The target is the DAGKc domain of sphingosine kinase B from Dictyostelium discoideum.

Target sequence: PKNRKIRILINPKSGKKESHNIFKEVEQLFKDSGIKMKLTVTMEPEHAKKIGFKSNIYKYDTVVFISGDGLLHEFINGLLSREDYEDAKKIPLALIPAGTGNGLANSIGLQDPMSAALAILRGFTKPLDVCIVQQPT

Starting minibinder: MRLELPLDVSISFINVTVFDGKIVQDTPDVRVLLRRNPDGSYFLKIEYIRDGKEYERLVLIILDPNWKITSATFDSEKETLTIELEEV

Modelled complex:
Amino acid sequence: PKNRKIRILINPKSGKKESHNIFKEVEQLFKDSGIKMKLTVTMEPEHAKKIGFKSNIYKYDTVVFISGDGLLHEFINGLLSREDYEDAKKIPLALIPAGTGNGLANSIGLQDPMSAALAILRGFTKPLDVCIVQQPT
Amino acid sequence: MRLELPLDVSISFINVTVFDGKIVQDTPDVRVLLRRNPDGSYFLKIEYIRDGKEYERLVLIILDPNWKITSATFDSEKETLTIELEEV
């Protein structure tokens, strides 16, 4: 689709220079493809949850998480709490793996950042059922 | 402990869906693969047949790392997932 704008969330924790380098690699691919980007660097606990709950996500056709098992979970928790959740859940979410510690992306077959970026360019989505299990008592 | 999870909440996700996992149910109509992620969450892939049609559902279970899933079964008629948990 033309006129695409995506939001990219990254966690710049120490030891995560790989996430910054990965962003720079995929940034060029997205730019060359005509995709506009808003980068958000998360600086505090629960920042991604707040964005999921409050932000105007309808400005973007995709929300992307780099190195973000925790970022994705926080965002989903915020998103599912929205009053407009029935519409908000339709905005595509995507992961870009960063480093060897991101097992979530590997579990879904995304083994390298460029393969993930190409999937984002293609933009095909599937439903992902989400179950948040409260601690049993 | 046994929980029944209705699969009635979903999000739209961009990514390749091929993954390996442990087969935890393998019947003529239902196949369930389960994989624990390093953060303690789980992915499941559920392949099933209902009314002669083939379906695939991907499930993310966000779970406190103090618990592990020891089994998962899917009822293709009810479209519900039942999991068994043990405290680690």

None of these binders has been made or assayed; all structures and binding effects are predictions.

Trial 1 makes the edit E56Q in strand 6 of the binder, where the glutamate forms a salt bridge with target K126. Predicted binding is unchanged, and the starting design remains the baseline, the best design so far. Q56 has no steady partner on the target, which suggests that this salt bridge contributes little.

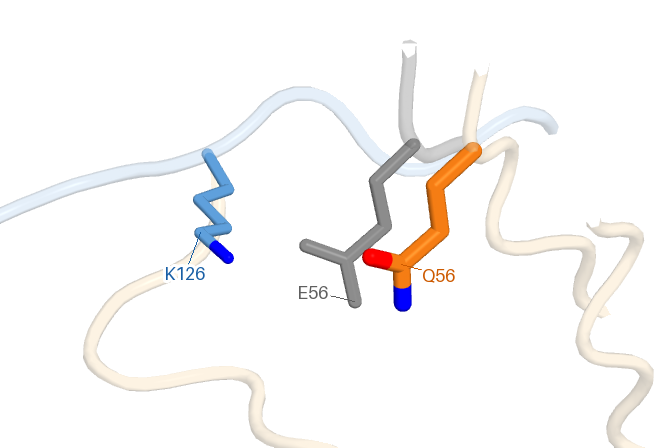
E56Q beside target K126, with the old side chain in gray, the new one in orange and the target's residue in blue. In every panel, a dashed line is a polar contact in that particular model; the discussion ignores those that don't recur across predictions.

Trial 2 tries F19S in a binder loop, where the ring rests against target S107 and I108. Predicted affinity increases slightly, and the edit joins the baseline. S19 makes no steady contact in this model, and binder R35 loses its hydrogen bond to target S107. These losses do not explain the gain.

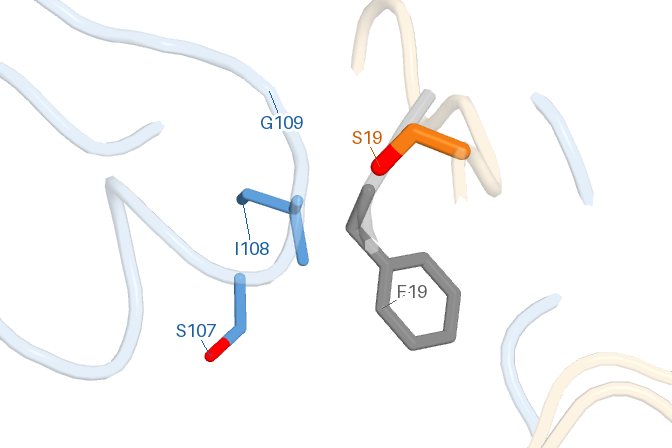
F19S with target S107, I108 and G109.

Trial 3 pairs F43W in strand 5 with L60F in strand 6. Binder F43 touches target I108, while binder L60 touches target L104 and L128 and pairs its backbone with D129 and C131. The design ranks about the same, so neither edit is kept. W43 hydrogen-bonds to target D69 and adds contact with L72 and L128. F60 keeps the backbone pairing and trades target L104 for L72, H73 and I76. The larger rings reach more of the target, but wider contact alone does not ensure a better prediction.

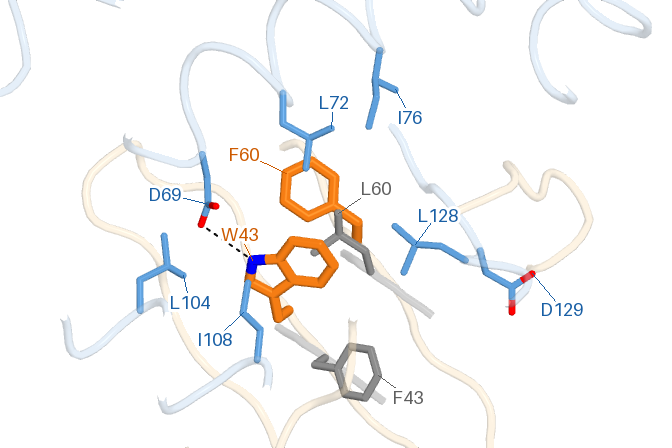
L60F and F43W among target D69, L72, I76, L104, I108, L128 and D129.

Trial 4 combines V9F, S10P, I11V and F13G, in binder strand 2 and the loop before it. V9 lies against target L80 and Y85, S10 against D129, and I11 against I76, L128 and V130. Binder F13 sits among target L72, L93, A94, L95, I108 and L128. Computed binding goes down sharply, and the baseline stands.

The binder shifts on the target. F9 only grazes the surface, P10 meets target P127, and V11 and G13 are left with backbone hydrogen bonds alone. Binder S12 loses its backbone bonds to target K89 and L93. Removing hydrophobic bulk while putting proline and glycine into a strand probably undermines both packing and pairing, though no single edit can be blamed.

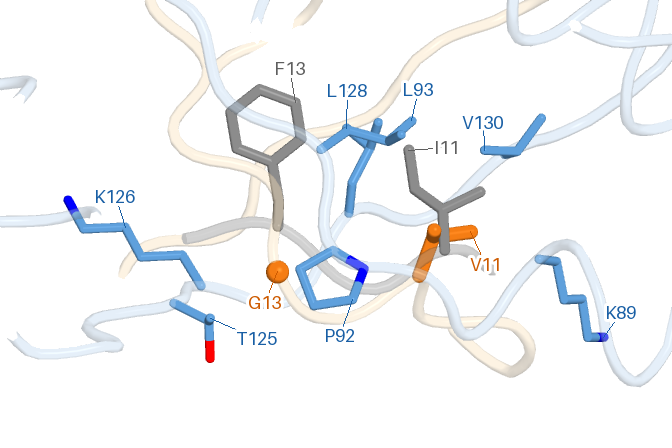
F13G and I11V with target K89, P92, L93, T125, K126, L128 and V130.

Trial 5 makes N15Y in the loop after strand 2, where the asparagine's backbone hydrogen-bonds to that of target F124. The predicted effect is neutral, and the edit is dropped. Y15 keeps that bond and lays its ring against target L110 and A119, added contact that seems to be worth little.

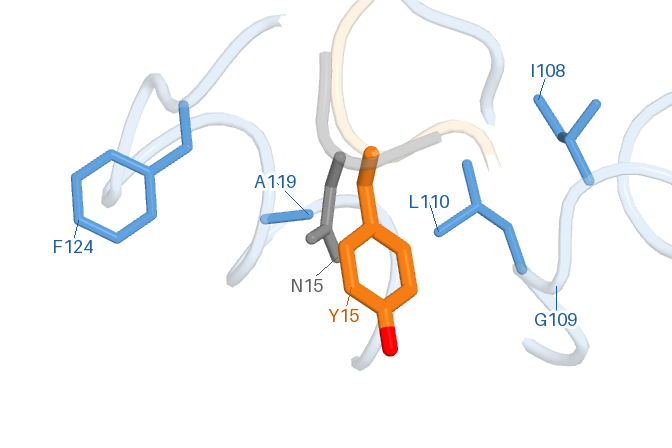
N15Y with target I108, G109, L110, A119 and F124.

Trial 6 makes F13K alone, replacing the strand 2 ring that sits among target L72, L93, L95, L128 and their neighbors. Predicted binding is reduced, so F13 stays. The lysine lies against target P92 and T125 instead, the binder moves, and binder V9 loses its backbone bond to target V130. The likely cause is that a charged side chain is costly to bury among leucines.

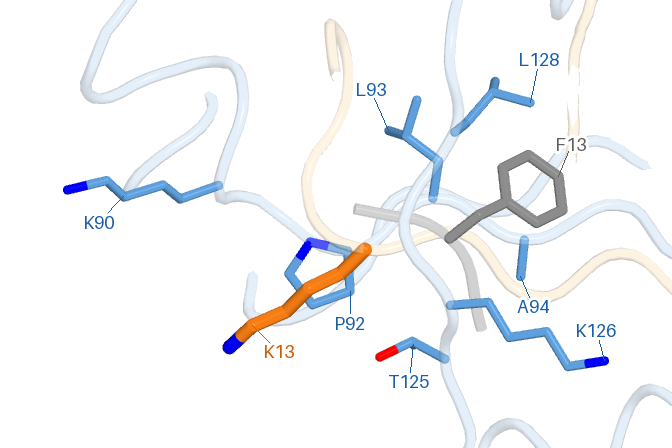
F13K with target K90, P92, L93, A94, T125, K126 and L128.

Trial 7 tries D8T at a binder loop position with no lasting target contact. Predicted affinity holds level, and the baseline is retained. T8 does not engage the target either, which is probably why the swap matters so little.

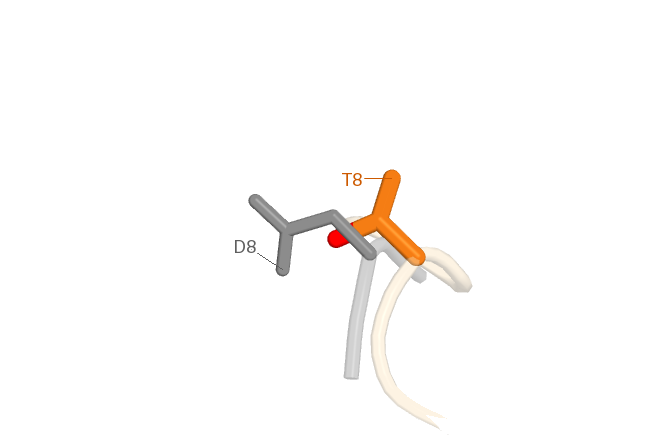
D8T, with no target residue near enough to be drawn.

Trial 8 brings together N37M, D39S, L60F and D64N. Binder N37, in strand 4, hydrogen-bonds to target S107, and the binder's loop residue D39 sits against the likewise negative target D69. Binder L60 touches target L104 and L128, while D64, in another binder loop, has no steady partner. Predicted binding is improved, and all four edits enter the baseline.

S39 now hydrogen-bonds to target D69, and M37 lies against target D69 and I108. F60 contacts target L72, I76 and L128, and N64 reaches target Q135. Replacing a charge repulsion with a hydrogen bond is a plausible source of the gain, and fuller hydrophobic packing may help. The edits are not separated here, however, and L60F was also part of the neutral pair in trial 3.

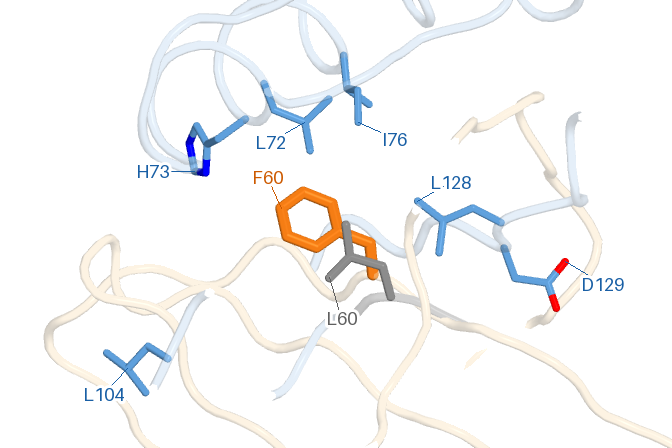
L60F with target L72, H73, I76, L104, L128 and D129.

Trial 9 combines V9N with F43W. In this baseline, binder V9 touches target L80 and pairs its backbone with V130, and binder F43 touches target I108 and L128. The design ranks slightly better, and both edits are carried forward. N9 keeps the backbone bond and hydrogen-bonds to target Y85, while W43 fits against target L72, L95 and L128. Either a polar partner for the tyrosine or a broader ring among the leucines could account for the small gain.

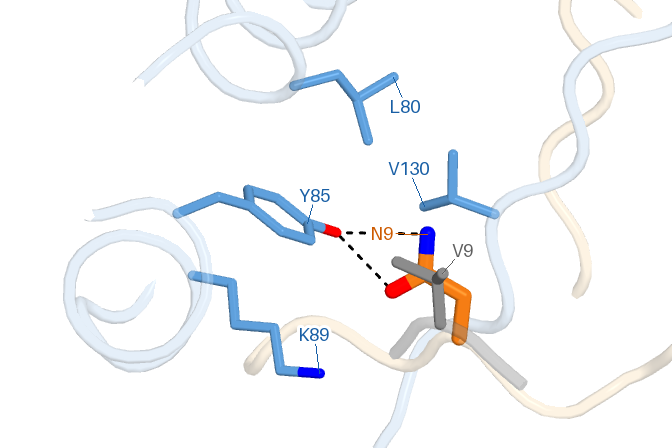
V9N with target L80, Y85, K89 and V130.

Trial 10 makes M1F at the start of binder strand 1, where the methionine touches target Q135 and P136. Computed binding stays about where it was, and M1 is kept. F1 contacts only Q135, so this loop of the target appears to offer a ring no advantage.

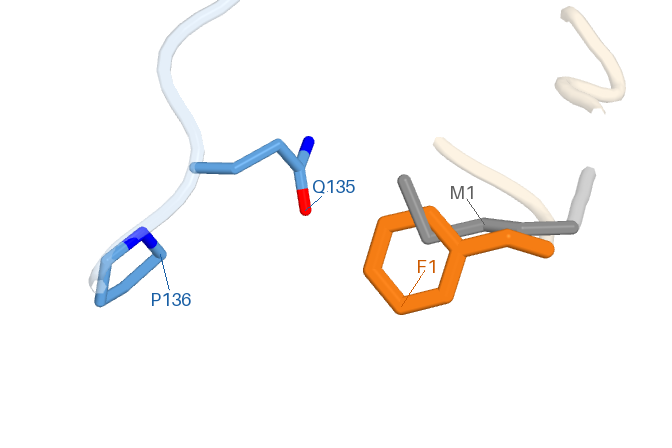
M1F beside target Q135 and P136.

Trial 11 tries S41H in strand 5, where the serine hydrogen-bonds to target D69. There is no appreciable change in predicted binding, and the baseline stands. H41 touches and hydrogen-bonds to target H73 instead, probably exchanging one polar contact for another of similar worth.

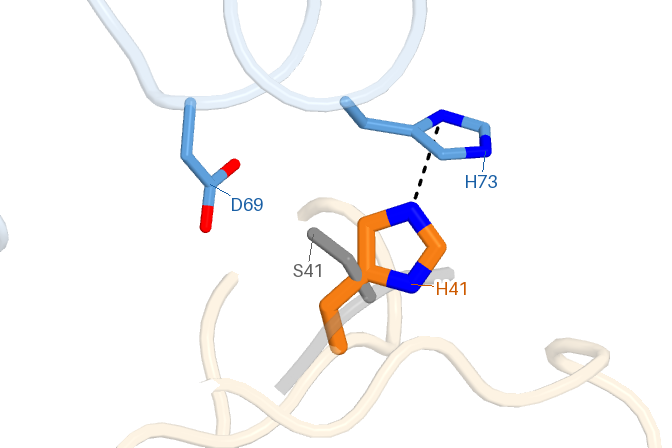
S41H with target D69 and H73.

Trial 12 makes N15E, at a loop asparagine that now only brushes target A119, F124 and K126. The predicted effect is slightly positive, and this design becomes the baseline. E15 forms a backbone hydrogen bond with target F124 and lies against K126. Asparagine and tyrosine made the same backbone bond in earlier models, so the glutamate's own contribution may be its negative charge near the lysine, although no salt bridge is seen.

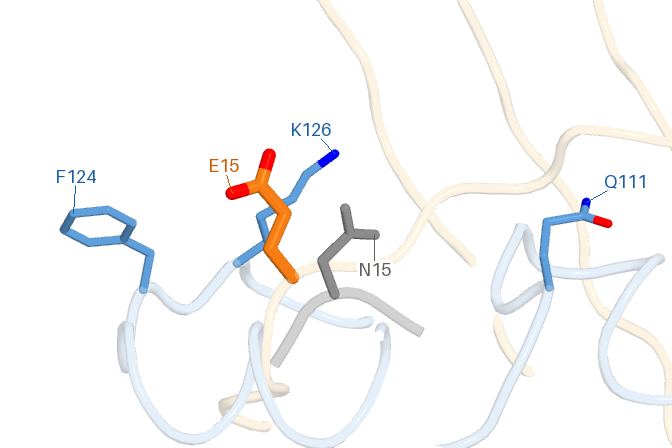
N15E with target Q111, F124 and K126.

Trial 13 makes I14F in strand 2, where the isoleucine is surrounded by target T62, P92, A94, A119, I120 and G123. Predicted affinity decreases, so the edit is discarded. F14 keeps all those neighbors and adds target F124 and T125, but binder I11 loses touch with target I76, and binder L5 with target V133. The ring may be too bulky for this site, disturbing the fit elsewhere.

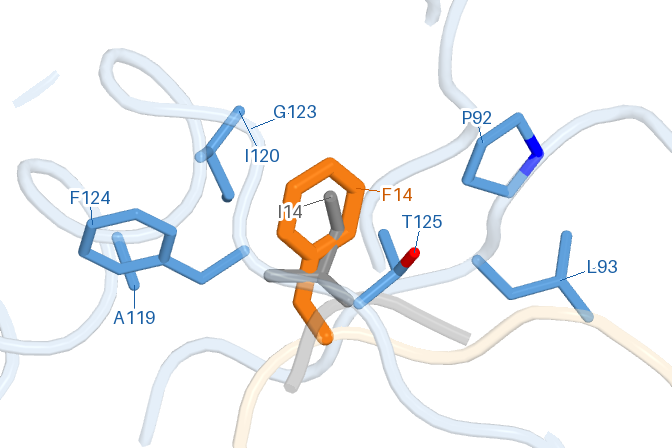
I14F with target P92, L93, A119, I120, G123, F124 and T125.

Trial 14 tries F13V, where the ring currently touches target L72, L93, A94, L95 and L128. The design ranks level with the baseline, which is retained. V13 keeps the backbone bond to target K126 and touches only K126 and L128. Set beside F13K, which was made on an earlier baseline, this suggests that the position needs a nonpolar, strand-friendly residue more than it needs an aromatic ring.

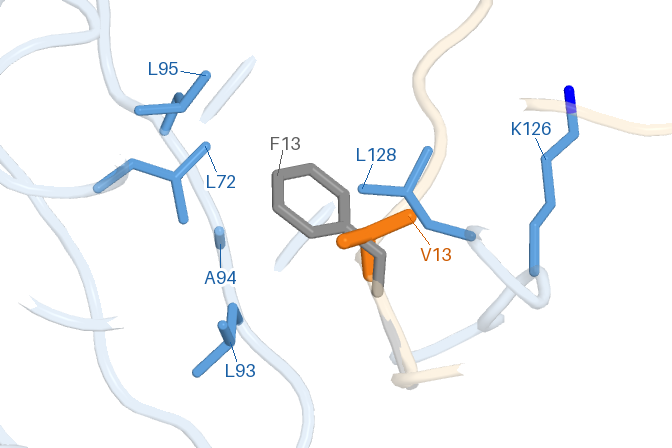
F13V with target L72, L93, A94, L95, K126 and L128.

The best design overall is the one from trial 12. It carries V9N, N15E, F19S, N37M, D39S, F43W, L60F and D64N. Its predicted binding is greatly improved over the start, and its interface is modelled with confidence.

Final sequence: MRLELPLDNSISFIEVTVSDGKIVQDTPDVRVLLRRMPSGSYWLKIEYIRDGKEYERLVFIILNPNWKITSATFDSEKETLTIELEEV

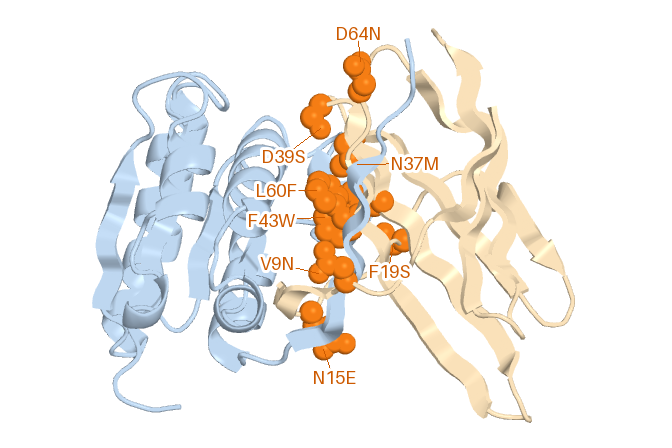
The whole final complex, with the target in pale blue, the binder in pale orange and the side chains that differ from the start as orange spheres.

Against this target, the predictions favor a binder that pairs its backbone with the target's strands. Binder residues 9 to 15 hydrogen-bond to target F124, K126, L128 and V130 on one side and to K89 and L93 on the other. Binder L58, F60 and I62 pair with target D129, C131 and V133. Hydrophobic side chains at binder positions 11, 13, 14, 43, 60 and 62 supply most of the packing. Position 13 accepts phenylalanine or valine, and position 14 prefers isoleucine to phenylalanine. Tryptophan at 43 and phenylalanine at 60 are accommodated, though neither is shown to help alone.

Around this core, the predictions lean toward polar residues that suit their neighbors: glutamate at binder position 15 near target K126, serine at 39 beside target D69, and asparagine at 9 beside target Y85. The last two are supported only by combined edits. Serine ranks slightly better than phenylalanine at binder position 19, while the edits tried at 1, 8, 41 and 56 make little difference. The predictions argue against lysine at position 13, extra bulk at 14, and stripping strand 2 of hydrophobic contacts while adding proline and glycine. An acidic residue facing target D69 is probably also best avoided.